Scientist: One loop asparagine of the target, a peptidoglycan binding-like domain-containing protein from unclassified Candidatus Omnitrophota, sits against both chains of this antibody Fv.

The target is: MSRIGQEASLDSQIGEVKQRLSVKQIQTALKNAGYFQGEVDGKMGKQTRQAIRDFQKANNLQVDGRVGKNTSKALLAYLENKVK

The starting binder is: VH: QVQLVQSGAEVKKPGSSVKVSCKASGGSFNHYIISWVRQAPGQGLEWMGWINLRFGITNYAQKFQGRVIITADESSNTAYMELNSLKSEDTAVYYCAKKGLRRGYYPKHERPDALDIWGQGTMVTVSS VL: DIVLTQTPLSLPVSLGDQASISCRSSQSVDDNGYDSEVHWYLQKPGQSPKLLIYKVSNRASGVPDRFSGSGSGTDFTLKISRVEAEDLGVYFCSQLSYNGQYTFGAGTKLELK

Backbone model:
Amino acid sequence: MSRIGQEASLDSQIGEVKQRLSVKQIQTALKNAGYFQGEVDGKMGKQTRQAIRDFQKANNLQVDGRVGKNTSKALLAYLENKVK
Amino acid sequence: QVQLVQSGAEVKKPGSSVKVSCKASGGSFNHYIISWVRQAPGQGLEWMGWINLRFGITNYAQKFQGRVIITADESSNTAYMELNSLKSEDTAVYYCAKKGLRRGYYPKHERPDALDIWGQGTMVTVSS
Amino acid sequence: DIVLTQTPLSLPVSLGDQASISCRSSQSVDDNGYDSEVHWYLQKPGQSPKLLIYKVSNRASGVPDRFSGSGSGTDFTLKISRVEAEDLGVYFCSQLSYNGQYTFGAGTKLELK
């Protein structure tokens, strides 16, 4: 899974529809946001999908467990703070 | 305590646009989800759309898609609703309202999806 | 999407009466393992709507205990155990659907006989 866009700010890349977050990036963002407690293993398992739905619910996003355009935009805010 | 104070009444001609403001005081504006809801005279409540301020994401009711634009200015703690191509049927009181804040240890706890604080409303009259 | 049907549309009462207002959704509102998200608002004459009950049965701050909410699935009810003059106005149920959109019932006007 490649990085989303160039070296520059992740916010500047959100407007490019071809950008997709890797599963590891999704898990990292969800962990930073407090929705995922599992290992960042790059596997889209049940715990990861449930964390996506919980995140979507909390933010009025469509609760479908899919990381589409709006969910990606919201998750990107949690990648710029770097994973600890 | 959060308050939402809206701009004053407006009288508009058909085909024009209106932009209603909603200024928040108190609380953490940049974390709000602000909805716009209108009420035509003698009618019920009609949700128009919301903006999730933290992420700059909007969602619009199908009826208003293409005519409504919801924006915000964090420096002034103000959300805006612009409705274009006005018709007489758009005569209504326009409310802003915010979603309740999360409670609990992590964001995982459900926020009430209810609109817990409402502005005073802005009457928009569209007259031919 | 989800349609909320309120009955009755008009509810004439005497002060001191019990009152009951129904809200029926066209689809269950408790999908995906989450609690039902049906809420109730009161709009008094000349005022903005105000939240009364959130998540079916939880009273908002400052709402007297004569107001209660109940229901599940598609059927939800707001009850007032003893109507007071300050309770008069229009009651709306609402919900936030899983596609992130709010809907409202048409309203029930609580008014004196």

Colleague: That is N60, surrounded by H:I33, H:W50, H:K99 and L:L96. H: and L: mark the binder's heavy and light chains, unprefixed residues are the target's, and numbering is sequential along each chain. Every structure and binding outcome here is a prediction, with no measurement behind it.

Scientist: H:W50 in CDR-H2 rests against N60. Relative to the start, is the H:W50R mutant a tighter or a looser binder?

Colleague: Far looser, by prediction. No reliable bound arrangement emerges, so I can only infer that a flexible, charged arginine cannot replace the broad ring beside N60.

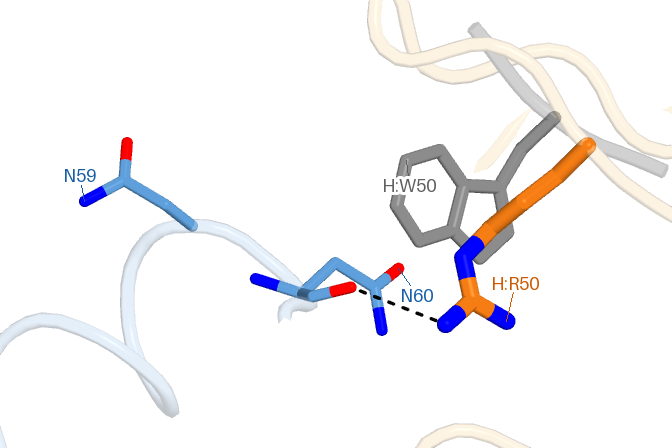
H:W50R near N59 and N60, with the old side chain gray, the new one orange and target residues blue. In every panel, a dashed line is a polar contact in that particular model; the text counts only contacts that most of the models share.

Scientist: H:T58 has no stable contact, H:R102 grazes Y35, and L:L96 in CDR-L3 meets N60. Is binding lower or higher after H:T58L, H:R102H and L:L96F?

Colleague: Predicted binding is much lower. L:F96 reaches K57 as well as N60, H:K99 adds a hydrogen bond to the K57 backbone, and neither new heavy residue holds the target. These contacts don't explain the loss.

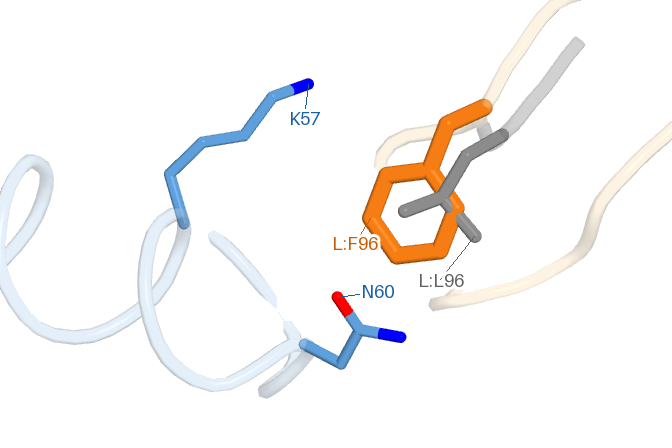
L:L96F beside K57 and N60.

Scientist: H:K99 in CDR-H3 hydrogen-bonds to N60 and the A58 backbone. L:Y98 lies against V63, pairing backbone to backbone. Do H:K99N and L:Y98D leave binding intact?

Colleague: No, they impair predicted binding. L:D98 keeps both interactions, but H:N99 hardly reaches N60, H:I33 leaves N59, and the salt bridge from H:D113 to K57 disappears. Shortening the lysine seems the likelier cause, though it isn't isolated.

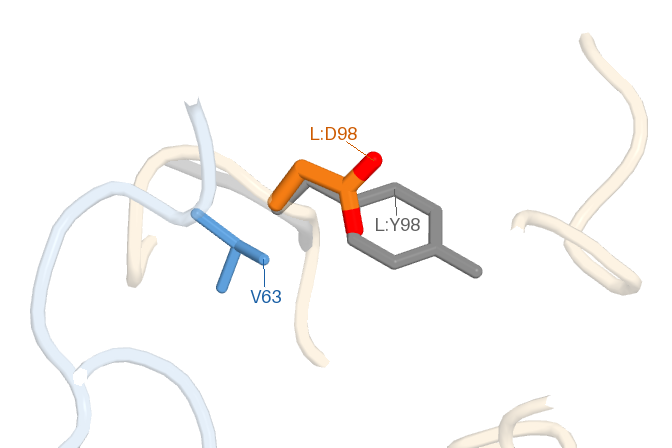
L:Y98D beside V63.

Scientist: H:I33 in CDR-H1 presses against N59 and N60. Should I prioritize H:I33S when choosing binders to make?

Colleague: No, deprioritize it; computed binding falls sharply. The mutant has no convincing placement on the target. Small, polar serine probably leaves those asparagines without a surface to rest on.

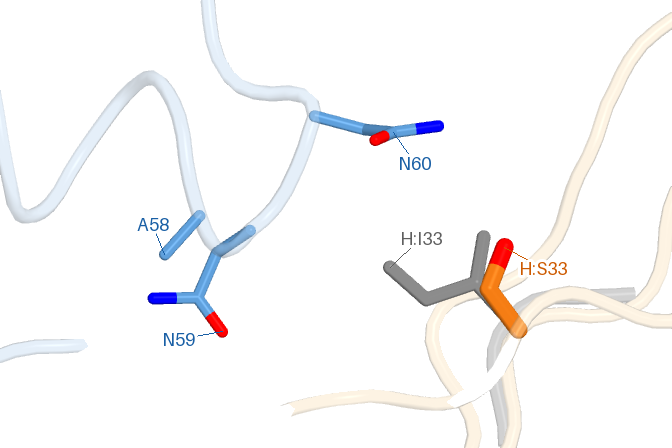
H:I33S laid onto the earlier design's pose, with A58, N59 and N60.

Scientist: H:P107 and H:K108 in CDR-H3 make no lasting contact. Judge H:P107S with H:K108P: does binding drop?

Colleague: No, it is predicted to hold about steady. Neither replacement engages the target, which may explain the tolerance. Elsewhere, L:Y34 gains packing against R53 and L:Y98 loses its packing against V63. The start remains the running best.

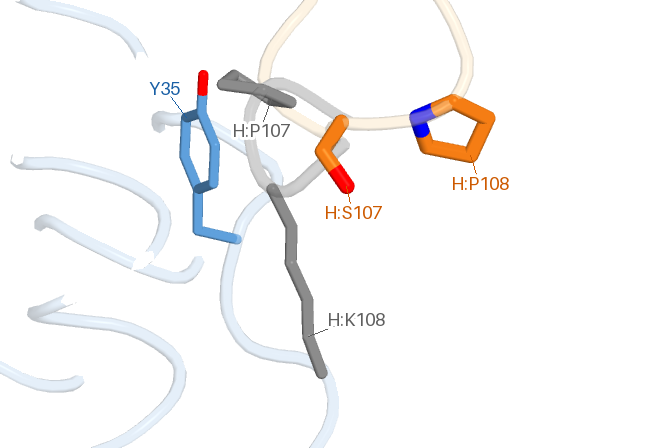
H:P107S and H:K108P with Y35, the old binder laid onto the new pose.

Scientist: H:G56 in CDR-H2 hydrogen-bonds to K73 through its backbone. Does H:G56D outperform the running best?

Colleague: Yes, it outperforms in predicted binding and is carried forward. The backbone bond persists, while L:Y98 stops packing against V63. A negative charge near K73 may help, although no salt bridge appears.

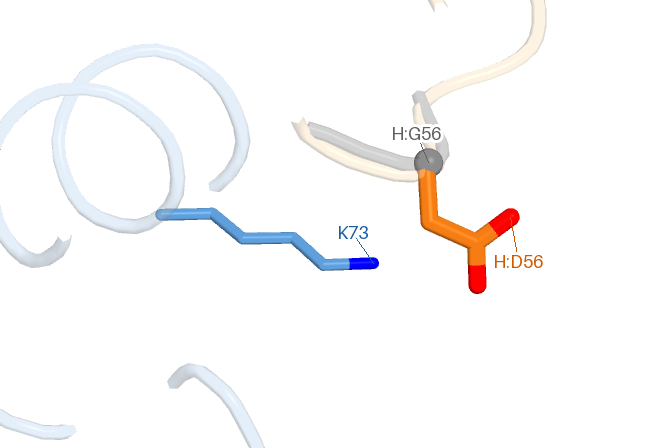
H:G56D beside K73.

Scientist: H:R102 now lacks a stable contact, H:D113 in CDR-H3 forms a salt bridge with K57, and L:Y102 brushes N60. Is the mutant with H:R102A, H:D113Q and L:Y102H tighter or looser than the running best?

Colleague: Much looser, as modelled. The H:A102 backbone bonds to Y35 and L:H102 still brushes N60, but H:Q113 scarcely meets K57. Losing that charge pair is a plausible cause, though the other changes could contribute.

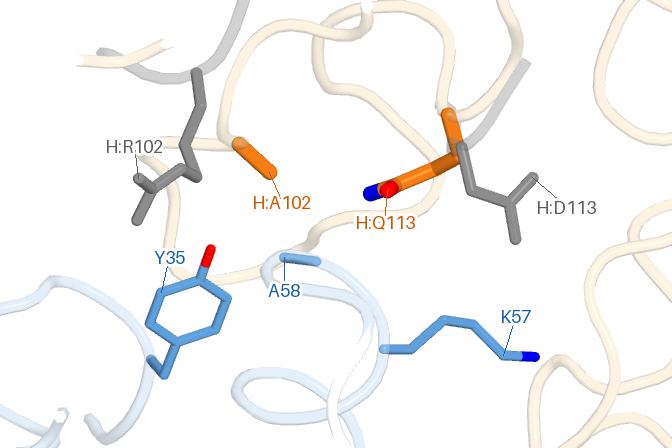
H:R102A and H:D113Q with Y35, K57 and A58, the old binder laid onto the new pose.

Scientist: L:N32 in CDR-L1 touches R53 and hydrogen-bonds to the V63 backbone, while H:R102 has no steady partner. Is binding lower or higher after H:R102P and L:N32Y?

Colleague: Higher, by prediction, so both join the running best. L:Y32 lies against R53 and V63 without that hydrogen bond, and H:P102 makes no firm contact. L:Y102 gains a bond to N60, while H:I33 leaves N59 and H:R54 loses its bond to Y78. The ring may offer better packing, or proline may stiffen CDR-H3.

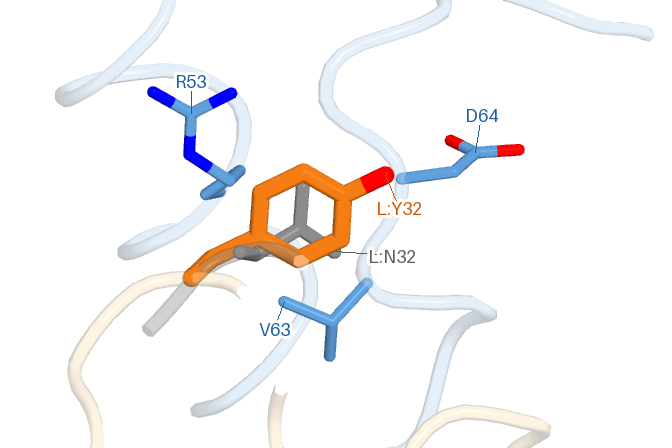
L:N32Y with R53, V63 and D64.

Scientist: H:I33 still contacts N60, and H:Y106 in CDR-H3 skims Y35. Do H:I33V and H:Y106S leave binding intact?

Colleague: No, they impair computed binding. H:V33 keeps N60 and H:S106 grazes A33. Despite new contacts with N59, K73 and K84, H:R54 loses V83, H:I57 loses L61, and H:K99 loses its bond to A58. The heavy chain may sit less snugly.

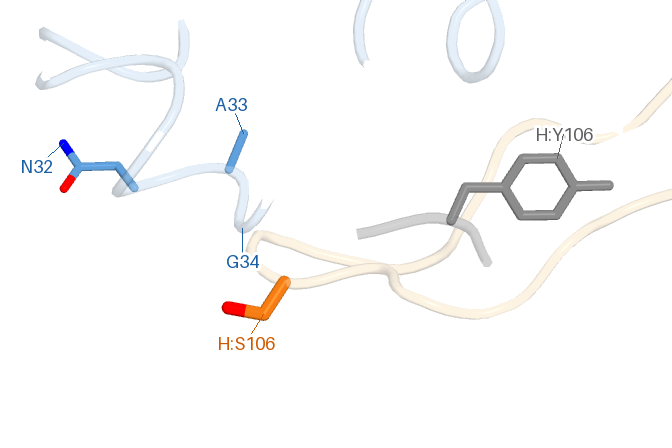
H:Y106S with N32, A33 and G34, the old binder laid onto the new pose.

Scientist: In the running best, H:I33 meets N60, H:P107 has no stable contact, and L:Y98 has both packing and a backbone bond with V63. Should I prioritize H:I33V with H:P107S and L:Y98S?

Colleague: No, deprioritize it; expected binding falls. Valine still meets N60, and L:S98 keeps only the backbone bond. H:R54 gains a bond to N59, but H:W50 loses N60, and the L61 and A58 contacts go again. That casts suspicion on the shared valine.

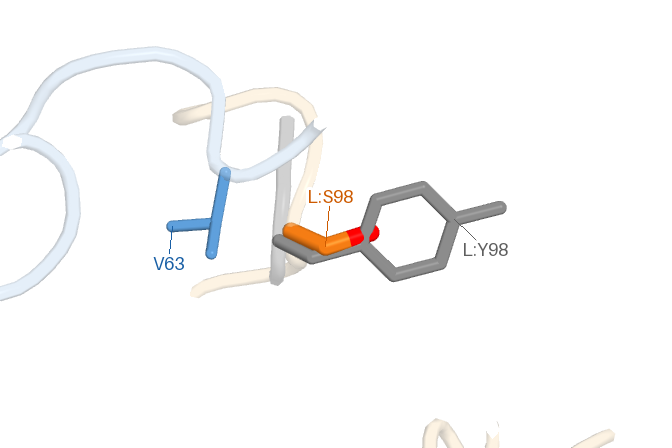
L:Y98S beside V63.

Scientist: H:G100 in CDR-H3 has no steady partner, L:Y32 covers R53 and V63, and L:Y98 also holds V63. Judge H:G100D, L:Y32F and L:Y98S together: does binding drop?

Colleague: No, predicted binding holds roughly steady, and the running best stands. Phenylalanine keeps the packing and serine the backbone bond, suggesting that the L:Y32 hydroxyl and L:Y98 ring are dispensable. L:E37 gains packing against K57, while the bonds from H:K99 to A58 and L:Y102 to N60 go.

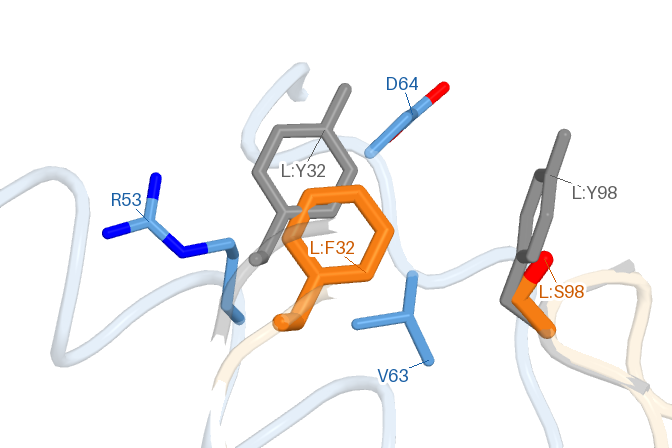
L:Y32F and L:Y98S with R53, V63 and D64.

Scientist: What about H:I33V alone, where isoleucine sits against N60? Does it outperform the running best?

Colleague: No, it is predicted to underperform. Valine retains N60, but the surrounding contacts shift just as they do when H:Y106S accompanies it. Removing a single carbon is enough, probably because isoleucine's bulk helps seat the neighbouring loops. That fits the serine result too.

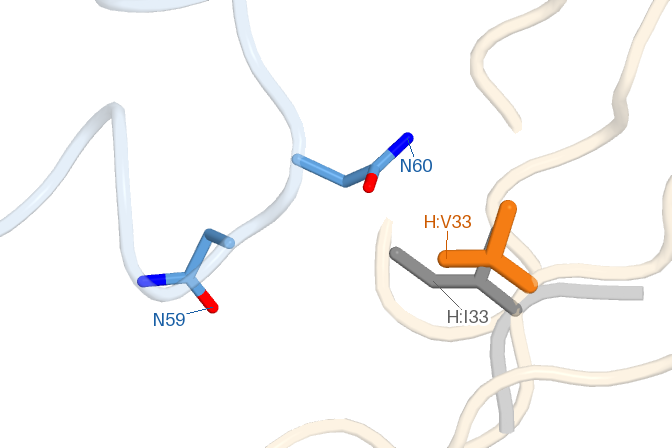
H:I33V beside N59 and N60.

Scientist: H:N52 in CDR-H2 bonds to the N59 backbone, the H:D56 backbone to K73, and H:K99 to A58 and N60. Do H:N52T, H:D56Y and H:K99L give a tighter or a looser binder?

Colleague: A far looser one, by prediction, with no dependable bound structure. Leucine cannot make lysine's side-chain hydrogen bonds, threonine may fall short of N59, and tyrosine removes a negative charge near K73. Any of these could matter.

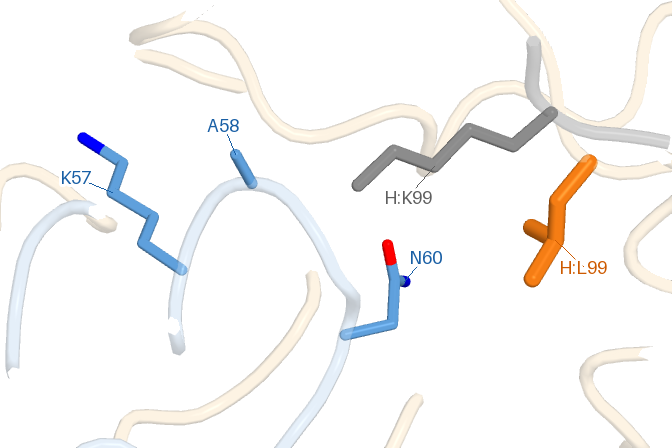
H:K99L with K57, A58 and N60.

Scientist: In CDR-H3, H:G100 has no lasting contact, H:L101 rests on N59, and H:Y105 on G34. Is binding lower or higher after H:G100D, H:L101I and H:Y105L?

Colleague: Computed binding is higher, and all three enter the running best. H:L105 forms a backbone-to-backbone hydrogen bond with G34 and nestles against Y35 and D54. H:I101 only grazes A58 and N59, and H:D100 has no steady partner. H:I33 regains N59 and L:E37 packs against K57, while contacts with V83 and K84 go. Leucine may let the loop settle closer, but its share isn't isolated.

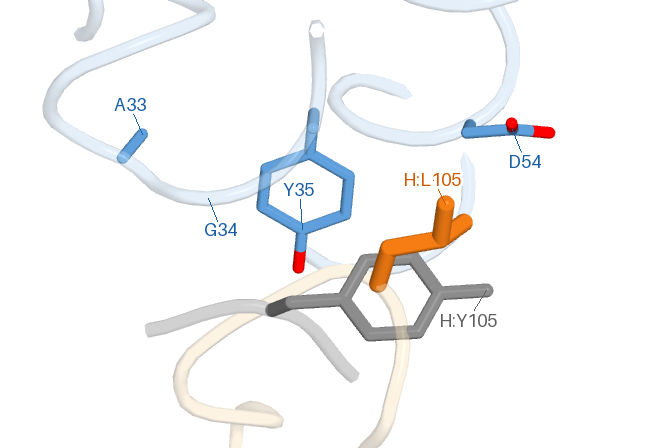
H:Y105L with A33, G34, Y35 and D54.

Scientist: H:R54 in CDR-H2 now bonds to Y78, H:K99 holds A58 and N60, and L:G100 in CDR-L3 skims N60 and L61. Do H:R54N, H:K99L and L:G100W leave binding intact?

Colleague: No, they severely impair predicted binding, and the binder's position becomes uncertain. Lost hydrogen bonds are one possible reason, and tryptophan crowding the space beside N60 is another.

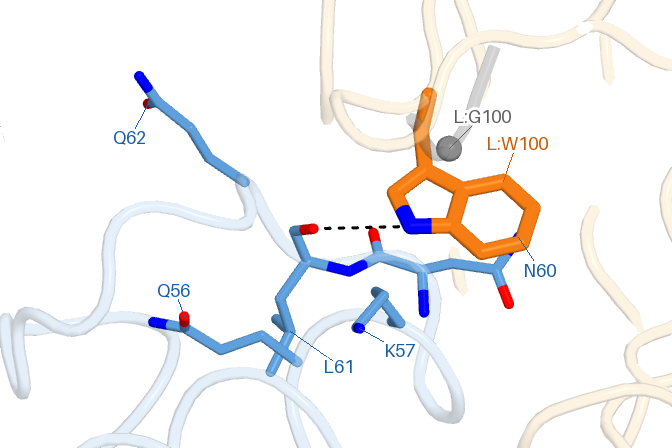
L:G100W with Q56, K57, N60, L61 and Q62.

Scientist: H:R103 brushes A33, L:Y98 pairs with the V63 backbone, and L:N99 just reaches Q62. Should I prioritize H:R103K with L:Y98S and L:N99S?

Colleague: There is no particular reason to; predicted binding is essentially unchanged, and the running best stays. The same contacts persist, presumably because glancing touches and a backbone bond ask little of a side chain.

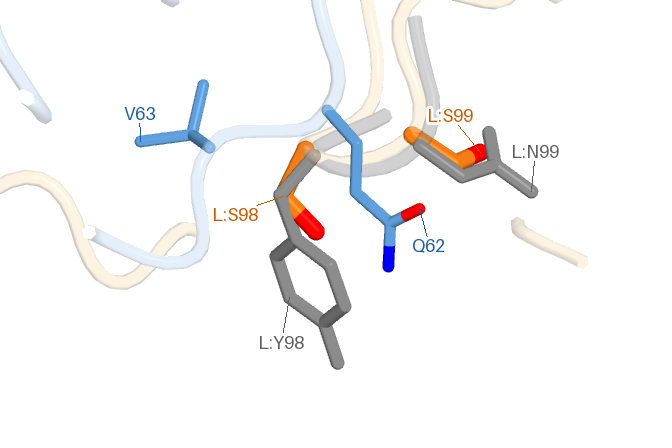
L:Y98S and L:N99S with Q62 and V63.

Scientist: Which design is best overall?

Colleague: The one carrying H:G56D, H:G100D, H:L101I, H:R102P, H:Y105L and L:N32Y. It is predicted to bind far better than the start, with a confidently modelled interface.

Its sequence is: VH: QVQLVQSGAEVKKPGSSVKVSCKASGGSFNHYIISWVRQAPGQGLEWMGWINLRFDITNYAQKFQGRVIITADESSNTAYMELNSLKSEDTAVYYCAKKDIPRGLYPKHERPDALDIWGQGTMVTVSS VL: DIVLTQTPLSLPVSLGDQASISCRSSQSVDDYGYDSEVHWYLQKPGQSPKLLIYKVSNRASGVPDRFSGSGSGTDFTLKISRVEAEDLGVYFCSQLSYNGQYTFGAGTKLELK

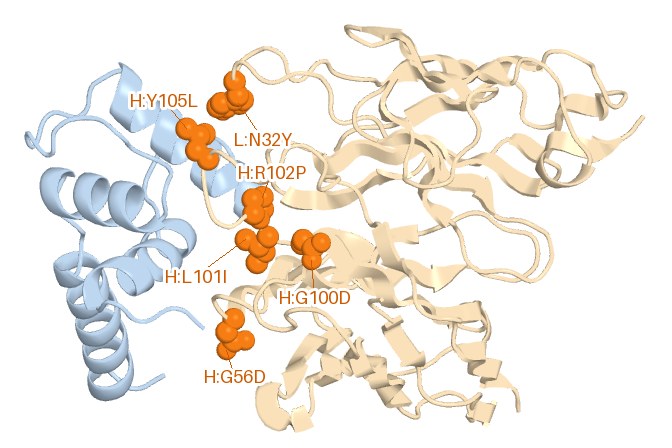
The whole final complex, with the target pale blue, the binder pale orange and side chains that differ from the start as orange spheres.

Scientist: So what does this target want from a binder?

Colleague: The predictions favor a close fit around N59 and N60. Isoleucine at H:33 and tryptophan at H:50 have the clearest support, from single changes. L:L96 adds packing, while H:N52, H:K99 and L:Y102 supply hydrogen bonds. Alongside, aromatic H:F55 covers A74, A77 and Y78, and hydrophobic H:I57 meets L61, though neither is varied.

They also favor acidic residues near the target's lysines: H:D113 and L:E37 at K57, and H:D56 near K73. L:Y34 hydrogen-bonds to Q50 and D54. An aromatic ring at L:32 against R53 and V63, and leucine at H:105 against Y35 and D54, look useful, though both arrive with other changes. L:98 seems to need mainly its backbone, and H:103, H:107, H:108 and L:99 tolerate the changes tried.

The predictions argue against shrinking H:I33 or putting arginine at H:50. On the less certain evidence of combined changes, they also discourage replacing H:K99, neutralizing H:D113, or adding bulky rings beside N60 at L:96 or L:100.